Interviewer: What surface does this nanobody cover on its target, the bacterial ribonuclease VapC?

Target: MRLWILDTDTLSLFLHGEPNVCQRVSRVVPDELAVAIITVEEVLTGWYAEVRRARRDEQLVRAYAALQQAVEFFRFVRILPFNQDAVRRYHELRRQHRRVGTNDLRIAAIAMEHLGIVVTRNEGDFGVVEGLVTEDWSTLSE

Starting nanobody: QVQLVESGGGLVQAEGSLRLSCLVSGDISNVFFMGWYRQAPGKQREFVARILSAGSPAYADSVRGRFTISKDNSKKTLYLQMGSLQPEDTAVYYCRLWSRADYWGQGTQVTVSS

Predicted structure:
Amino acid sequence: MRLWILDTDTLSLFLHGEPNVCQRVSRVVPDELAVAIITVEEVLTGWYAEVRRARRDEQLVRAYAALQQAVEFFRFVRILPFNQDAVRRYHELRRQHRRVGTNDLRIAAIAMEHLGIVVTRNEGDFGVVEGLVTEDWSTLSE
Amino acid sequence: QVQLVESGGGLVQAEGSLRLSCLVSGDISNVFFMGWYRQAPGKQREFVARILSAGSPAYADSVRGRFTISKDNSKKTLYLQMGSLQPEDTAVYYCRLWSRADYWGQGTQVTVSS
């Protein structure tokens, strides 16, 4: 069974209804879809920050609605842990790829431990990691 | 157990309208999204529209502005209002319920004559 691991950007596109991502999700069943715990952290951190930045009531209402929607999504998707095997692989990847961001390498390590496909618009950052498979669901599938 | 039954399909002339319904049997309190998909003969099943549990809709580009997805939780029913129908909209339309498990209806035929 293939496992597609959505990054933060792809998840945001899906929740906002981007048609290409929504079409691609139509081709998978729930058991084939996952996020890394790193993505959960990034999403929650982002919306907590938006709640704190809100100056008007309508901004606050939107921020809390988005936070609620993300939390509800995490009830339905597999959440992959950053466990000891992932930590060891992360350190190996860090030595090889000093220019790739910490969170991207943690996601890559998790994905490689699960033989998963990272779904991202950032193929440049993930593509340098040898043996990692990536897909971009935001563009037309050819 | 969840079962989905589509209705409302049929034959309609171009520029006409149809309203599809999807009746859900079972508990819908634990659903992330519901949606409509379609499959024309010889083609892959394609996304038409989905609605998140909180009510946020999304549409394929080919139907945006012509179709409207909605739901009525009290009736456990998902709707697709299809307007300005064209022959290219001819397909079997399927209802989907996405949760920890994946549920599909049996489909309802929509045929748009020129």

Designer: A largely helical patch, spanning target Phe14 to Leu33 and Gln69 to Phe76, that mixes hydrophobic side chains with polar groups. Numbering is sequential along each chain, with no antibody scheme. All structures and binding effects here are computed predictions, not measurements.

Interviewer: What does the binder swap Arg96Ser do in CDR3?

Designer: Arg96 hydrogen-bonds to the backbone of target Val28. Predicted affinity stays about the same, so the starting sequence remains the working design. Serine makes no lasting contact, while binder Trp98 reaches target Phe73. The arginine's bond seems dispensable.

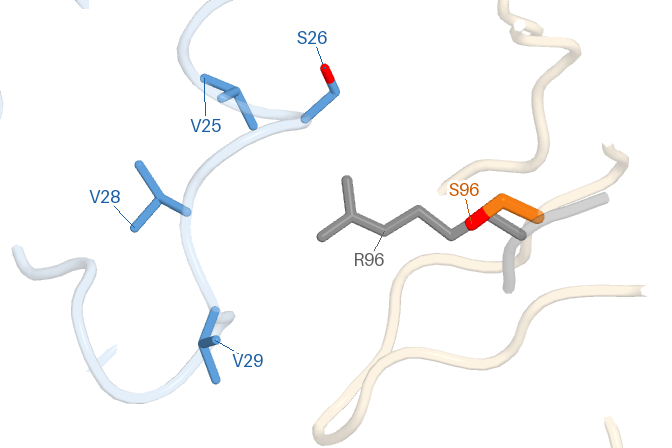
Arg96Ser, with the old side chain gray, the new one orange, and target Val25, Ser26, Val28 and Val29 blue. Throughout, dashed lines are the polar contacts of just the one model drawn; some don't hold up in repeat predictions, and the text doesn't count them.

Interviewer: And Asp102Ile, in the same loop?

Designer: Asp102 rests against target Val29 and Pro30. This variant ranks lower and is dropped. Isoleucine touches the same residues, so the contacts don't explain the decline.

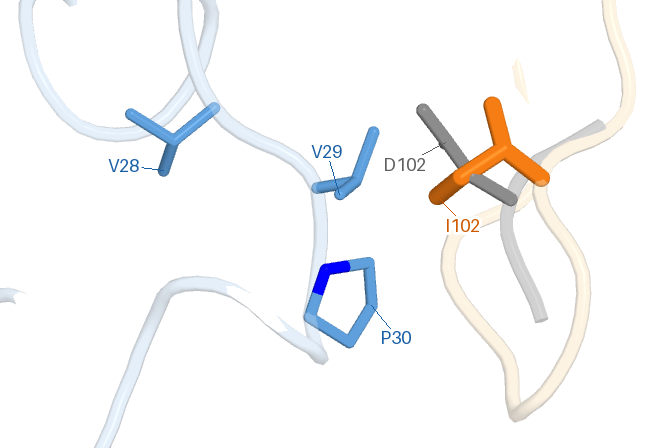
Asp102Ile beside target Val28, Val29 and Pro30.

Interviewer: What about Ser99Gly, also in CDR3?

Designer: Ser99 only grazes target Pro30. The swap is predicted to boost binding and enters the working design. Glycine brushes target Pro30 and Phe76. Binder Trp98 gains target Phe73, although binder Phe32 loses target Phe14 and binder Arg100 nears the similarly charged target Arg75. Glycine's flexibility may let the loop settle more comfortably.

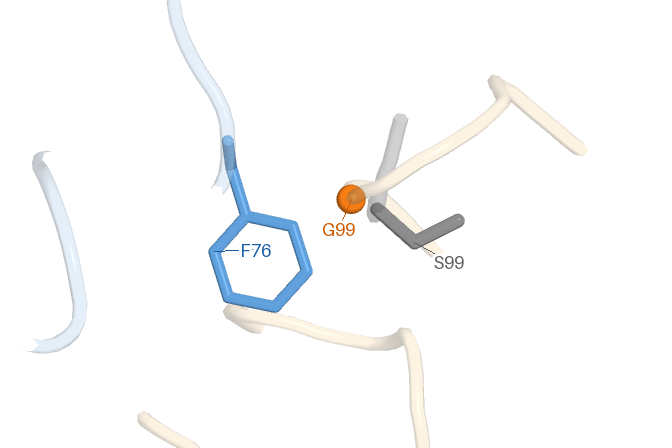
Ser99Gly near target Phe76.

Interviewer: How do Gly99Tyr and Ala101Tyr fare together?

Designer: Both old residues skim target Pro30, and Gly99 also skims Phe76. Predicted affinity decreases sharply, and neither swap stays. Neither tyrosine finds a steady partner. Binder Ala54 gains a backbone hydrogen bond to target Gln69, but binder aromatics lose contacts with target Leu15, Val25 and Phe73. The added bulk may shift the nanobody.

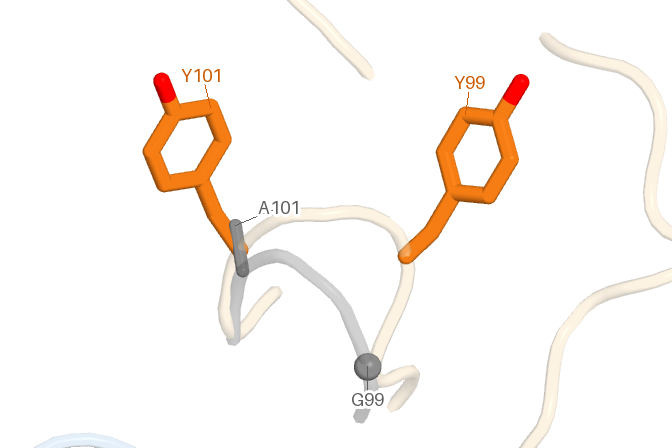
Gly99Tyr and Ala101Tyr, with the old binder overlaid on the new pose and no target residue near enough to draw.

Interviewer: What about Val31Ala in CDR1 with Ala54Leu in CDR2?

Designer: Val31 lightly touches target Phe76, and Ala54 has no stable contact. The pair ranks higher, and both swaps are kept. Ala31 still brushes Phe76, while Leu54 lies against target Gln68, Gln69 and Glu72. Binder Phe32 regains target Phe14 and binder Arg100 meets target Phe76, though binder Trp98 leaves target Phe73. Leucine plausibly covers the carbon-rich stems of those polar helix residues, but neither swap is tested alone.

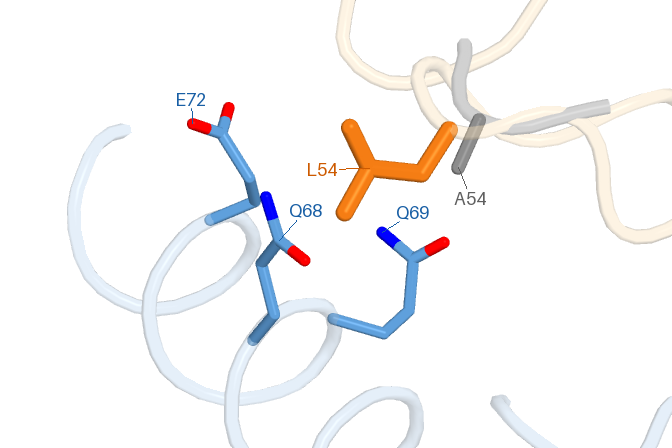
Ala54Leu with target Gln68, Gln69 and Glu72.

Interviewer: And Phe33Leu in CDR1, paired with Gly99Met?

Designer: Phe33 sits against target Phe14 and Val25, while Gly99 skirts target Pro30 and Phe76. This combination is predicted to diminish binding and is set aside. Leu33 only grazes Phe14, Met99 only grazes Phe76, and binder Trp98 loses a hydrogen bond to the target Val28 backbone. Despite some gains elsewhere, leucine may underfill the ring's space, or methionine may disturb CDR3.

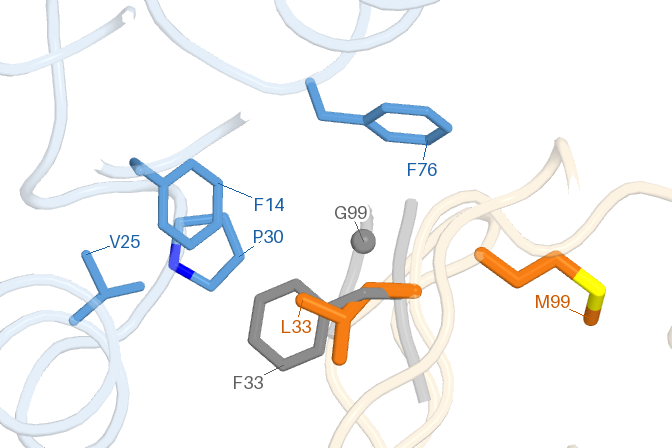
Phe33Leu and Gly99Met among target Phe14, Val25, Pro30 and Phe76.

Interviewer: What does Gly99Pro do alone?

Designer: Glycine has just those glancing contacts with target Pro30 and Phe76. The variant ranks far lower, so glycine stays. Proline presses on Phe76, but binder Trp98 loses target Val29 and its bond to Val28 while picking up Phe73. A rigid backbone here probably misplaces the neighboring tryptophan.

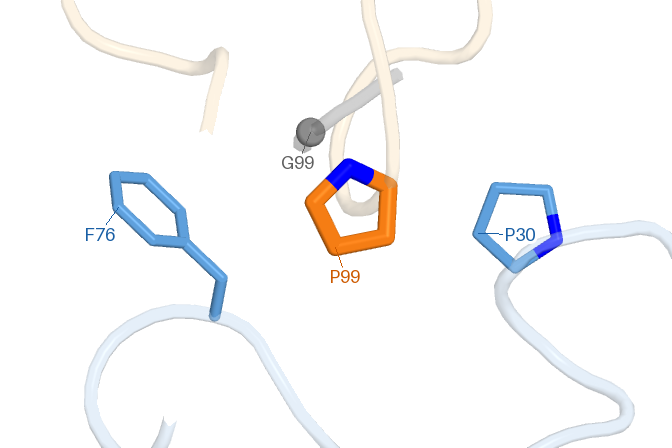
Gly99Pro with target Pro30 and Phe76.

Interviewer: How about Asn30His in CDR1 with Trp98Arg in CDR3?

Designer: Asn30 brushes target Phe76. Trp98 bonds to the target Val28 backbone and covers Val29, Pro30 and Leu33. There is a large decrease in predicted affinity, and the working design stands. His30 skims target Arg75 and Phe76, while Arg98 retains only target Pro30. Arginine likely substitutes poorly for a broad ring on this hydrophobic patch, though histidine may contribute.

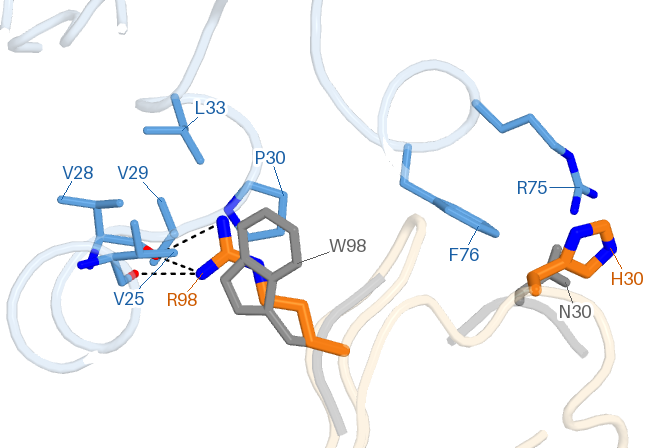
Trp98Arg and Asn30His with target Val28, Val29, Pro30, Leu33, Arg75 and Phe76.

Interviewer: What happens with Arg96Val?

Designer: Here Arg96 leans on target Ser26 and bonds to the backbones of Ser26 and Val28. The ranking is essentially unchanged, and arginine remains. Valine has no steady partner, but binder Tyr37 and Arg50 gain contacts with target Cys22, and binder Phe47 with target Pro19. As with serine, the interface appears to compensate.

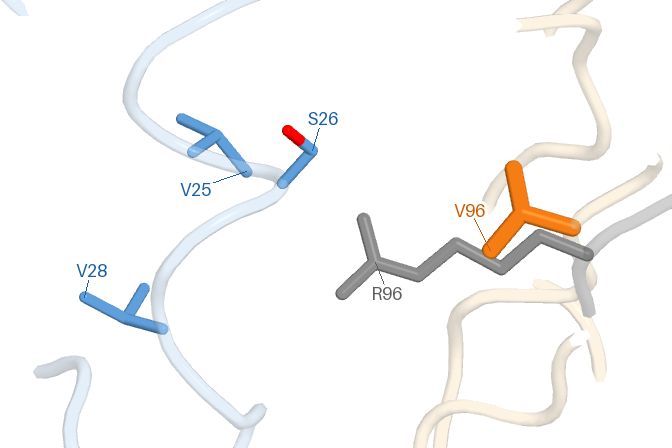
Arg96Val near target Val25, Ser26 and Val28.

Interviewer: And Ser53Asn with Pro57Glu, both in CDR2?

Designer: Ser53 hardly reaches target Gln69 and Glu72, and Pro57 makes no lasting contact. Predicted affinity increases, so both join the working design. Asn53 hydrogen-bonds to Gln69 and Glu72, while Glu57 remains unengaged. The longer amide's reach is a plausible reason, though an indirect effect of Pro57Glu cannot be excluded.

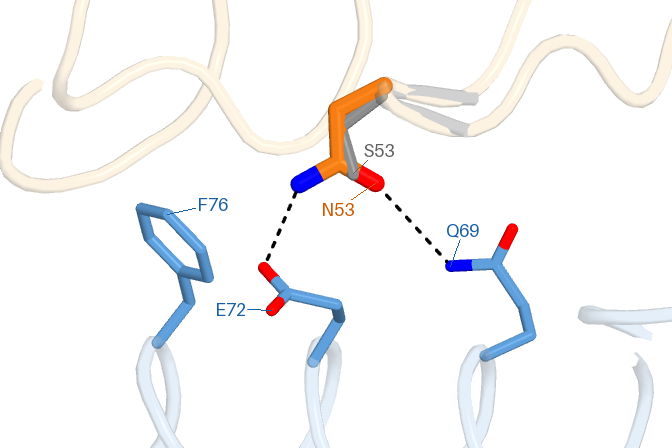
Ser53Asn with target Gln69, Glu72 and Phe76.

Interviewer: What does Phe32Val do in CDR1?

Designer: Phe32 nestles among target Phe14, Leu15, Gln69, Glu72, Phe73 and Phe76. The swap is predicted to diminish binding and is not kept. Valine holds only Phe73 and Phe76, and seems too short to bridge the target's helices.

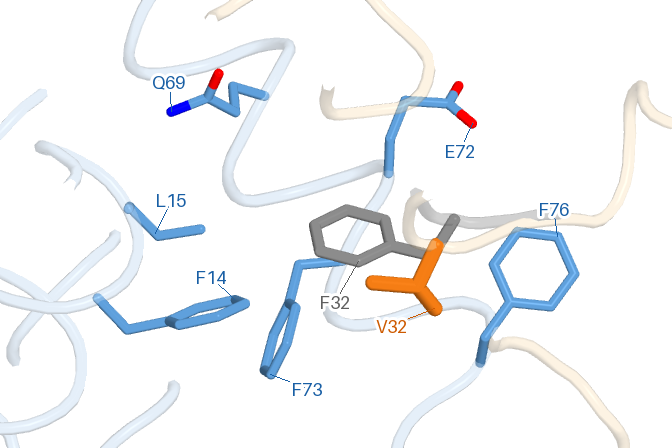
Phe32Val among target Phe14, Leu15, Gln69, Glu72, Phe73 and Phe76.

Interviewer: What about Gly99Phe with Arg100Leu in CDR3?

Designer: Gly99 skims target Pro30 and Phe76. Arg100 lies against Phe76 and bonds to the target Arg75 backbone, despite their like charges. This variant ranks much lower and is discarded. Phe99 contacts Phe76, but Leu100 loses the bond and merely brushes Arg75 and Phe76. Lost loop flexibility, the lost bond, or both could be responsible.

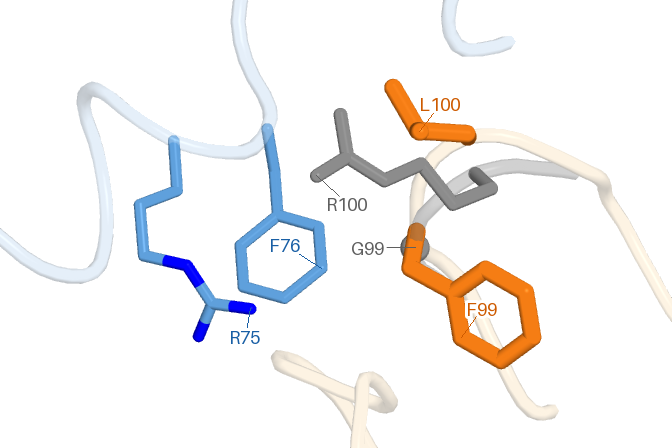
Arg100Leu and Gly99Phe beside target Arg75 and Phe76.

Interviewer: How does Leu52Ser in CDR2 fare with Ala101Ile?

Designer: Leu52 rests on target Gln69, and Ala101 grazes target Pro30. Predicted affinity decreases, so neither carries forward. The replacements touch those same partners only lightly. New hydrogen bonds form elsewhere, but binder Phe32 loses target Phe14 and Leu15, and binder Phe33 loses target Val25. Leucine may help support that aromatic cluster, though its role isn't isolated.

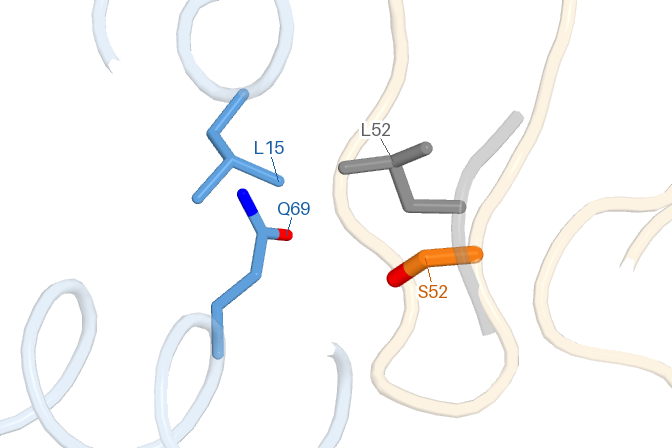
Leu52Ser near target Leu15 and Gln69.

Interviewer: And Asn53Phe with Arg100Lys?

Designer: Asn53 bonds to target Gln69 and Glu72, while Arg100 engages target Phe76 and the Arg75 backbone. The pair ranks lower and is dropped. Lysine preserves those interactions, whereas Phe53 finds no stable contact. That points tentatively to the missing amide, whose hydrogen bonds a phenyl ring cannot replace.

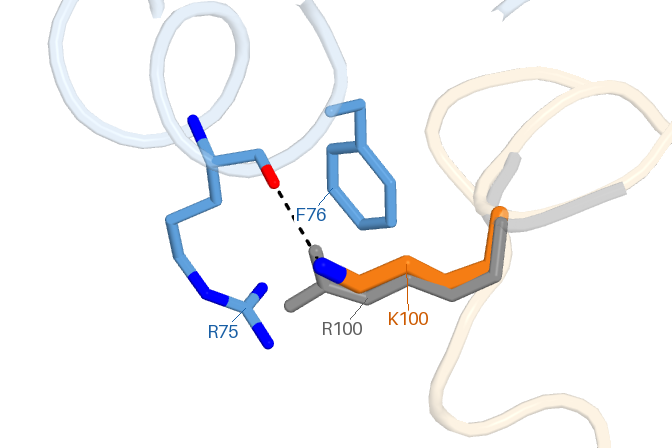
Arg100Lys with target Arg75 and Phe76.

Interviewer: What comes of Asn30Arg with Leu52Gln?

Designer: Asn30 skims target Phe76, and Leu52 contacts target Gln69. Together the swaps are predicted to diminish binding greatly, leaving the working design unchanged. Arg30 still only skims Phe76, and Gln52 adds a hydrogen bond to Gln69. However, binder Phe32, Phe33 and Arg50 lose interactions with target Phe14, Val25 and Leu15, respectively. Polarity at 52 may unsettle that region, or Arg30 may be unwelcome near target Arg75.

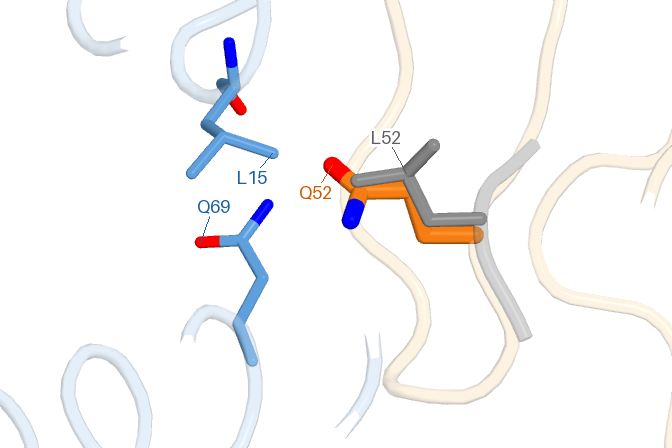
Leu52Gln beside target Leu15 and Gln69.

Interviewer: How about Leu54Gln with Arg100Trp?

Designer: Leu54 covers target Gln68, Gln69 and Glu72, and Arg100 meets target Phe76 and the Arg75 backbone. Predicted affinity decreases, and neither swap is adopted. Tryptophan keeps those interactions, but Gln54 retains only Gln69, and binder Asn53 loses its hydrogen bonds. A looser CDR2 fit is a likely cause, though the swaps aren't separated.

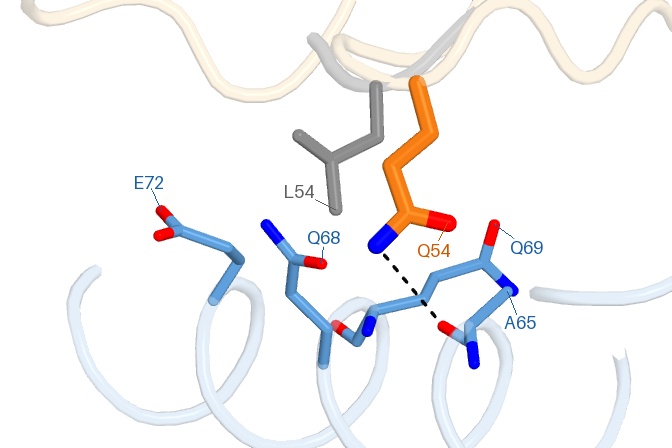
Leu54Gln with target Ala65, Gln68, Gln69 and Glu72.

Interviewer: Which design ranks highest overall?

Designer: The one carrying Val31Ala, Ser53Asn, Ala54Leu, Pro57Glu and Ser99Gly. It ranks far higher than the start, and its interface is predicted with confidence.

Final nanobody: QVQLVESGGGLVQAEGSLRLSCLVSGDISNAFFMGWYRQAPGKQREFVARILNLGSEAYADSVRGRFTISKDNSKKTLYLQMGSLQPEDTAVYYCRLWGRADYWGQGTQVTVSS

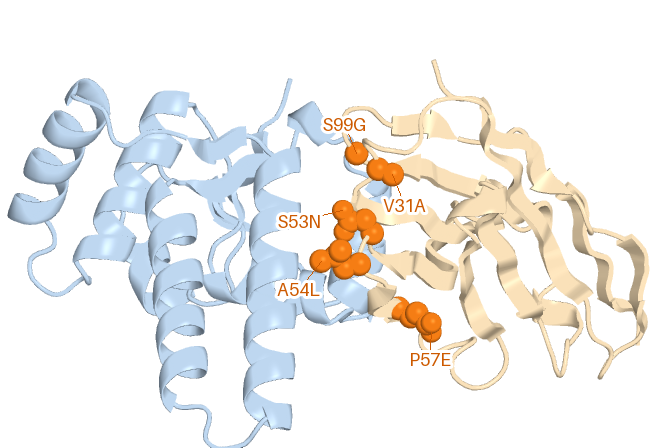
The final complex, with the target pale blue, the binder pale orange and the changed side chains as orange spheres.

Interviewer: So what does this target want from a binder?

Designer: The predictions favor large aromatics on its hydrophobic patches: binder Phe32 between the helices, Phe33 against target Phe14 and Val25, and binder Trp98 over target Val29, Pro30 and Leu33. Along the target helix around Gln69, they favor a hydrogen-bonding Asn53 flanked by leucines at binder positions 52 and 54. Much of that evidence comes from paired swaps.

In CDR3, they favor glycine at 99, aspartate over isoleucine at 102, and perhaps a hydrogen-bond donor at 100 for the target Arg75 backbone. Position 96 tolerates serine or valine. Binder Tyr37, Gln44, Phe47, Arg50 and Ala58 also make contact, but their preferences are untested.

The predictions argue against shrinking the aromatics, putting bulk or proline at 99, or making the CDR2 leucines polar, even when a new hydrogen bond comes with the swap.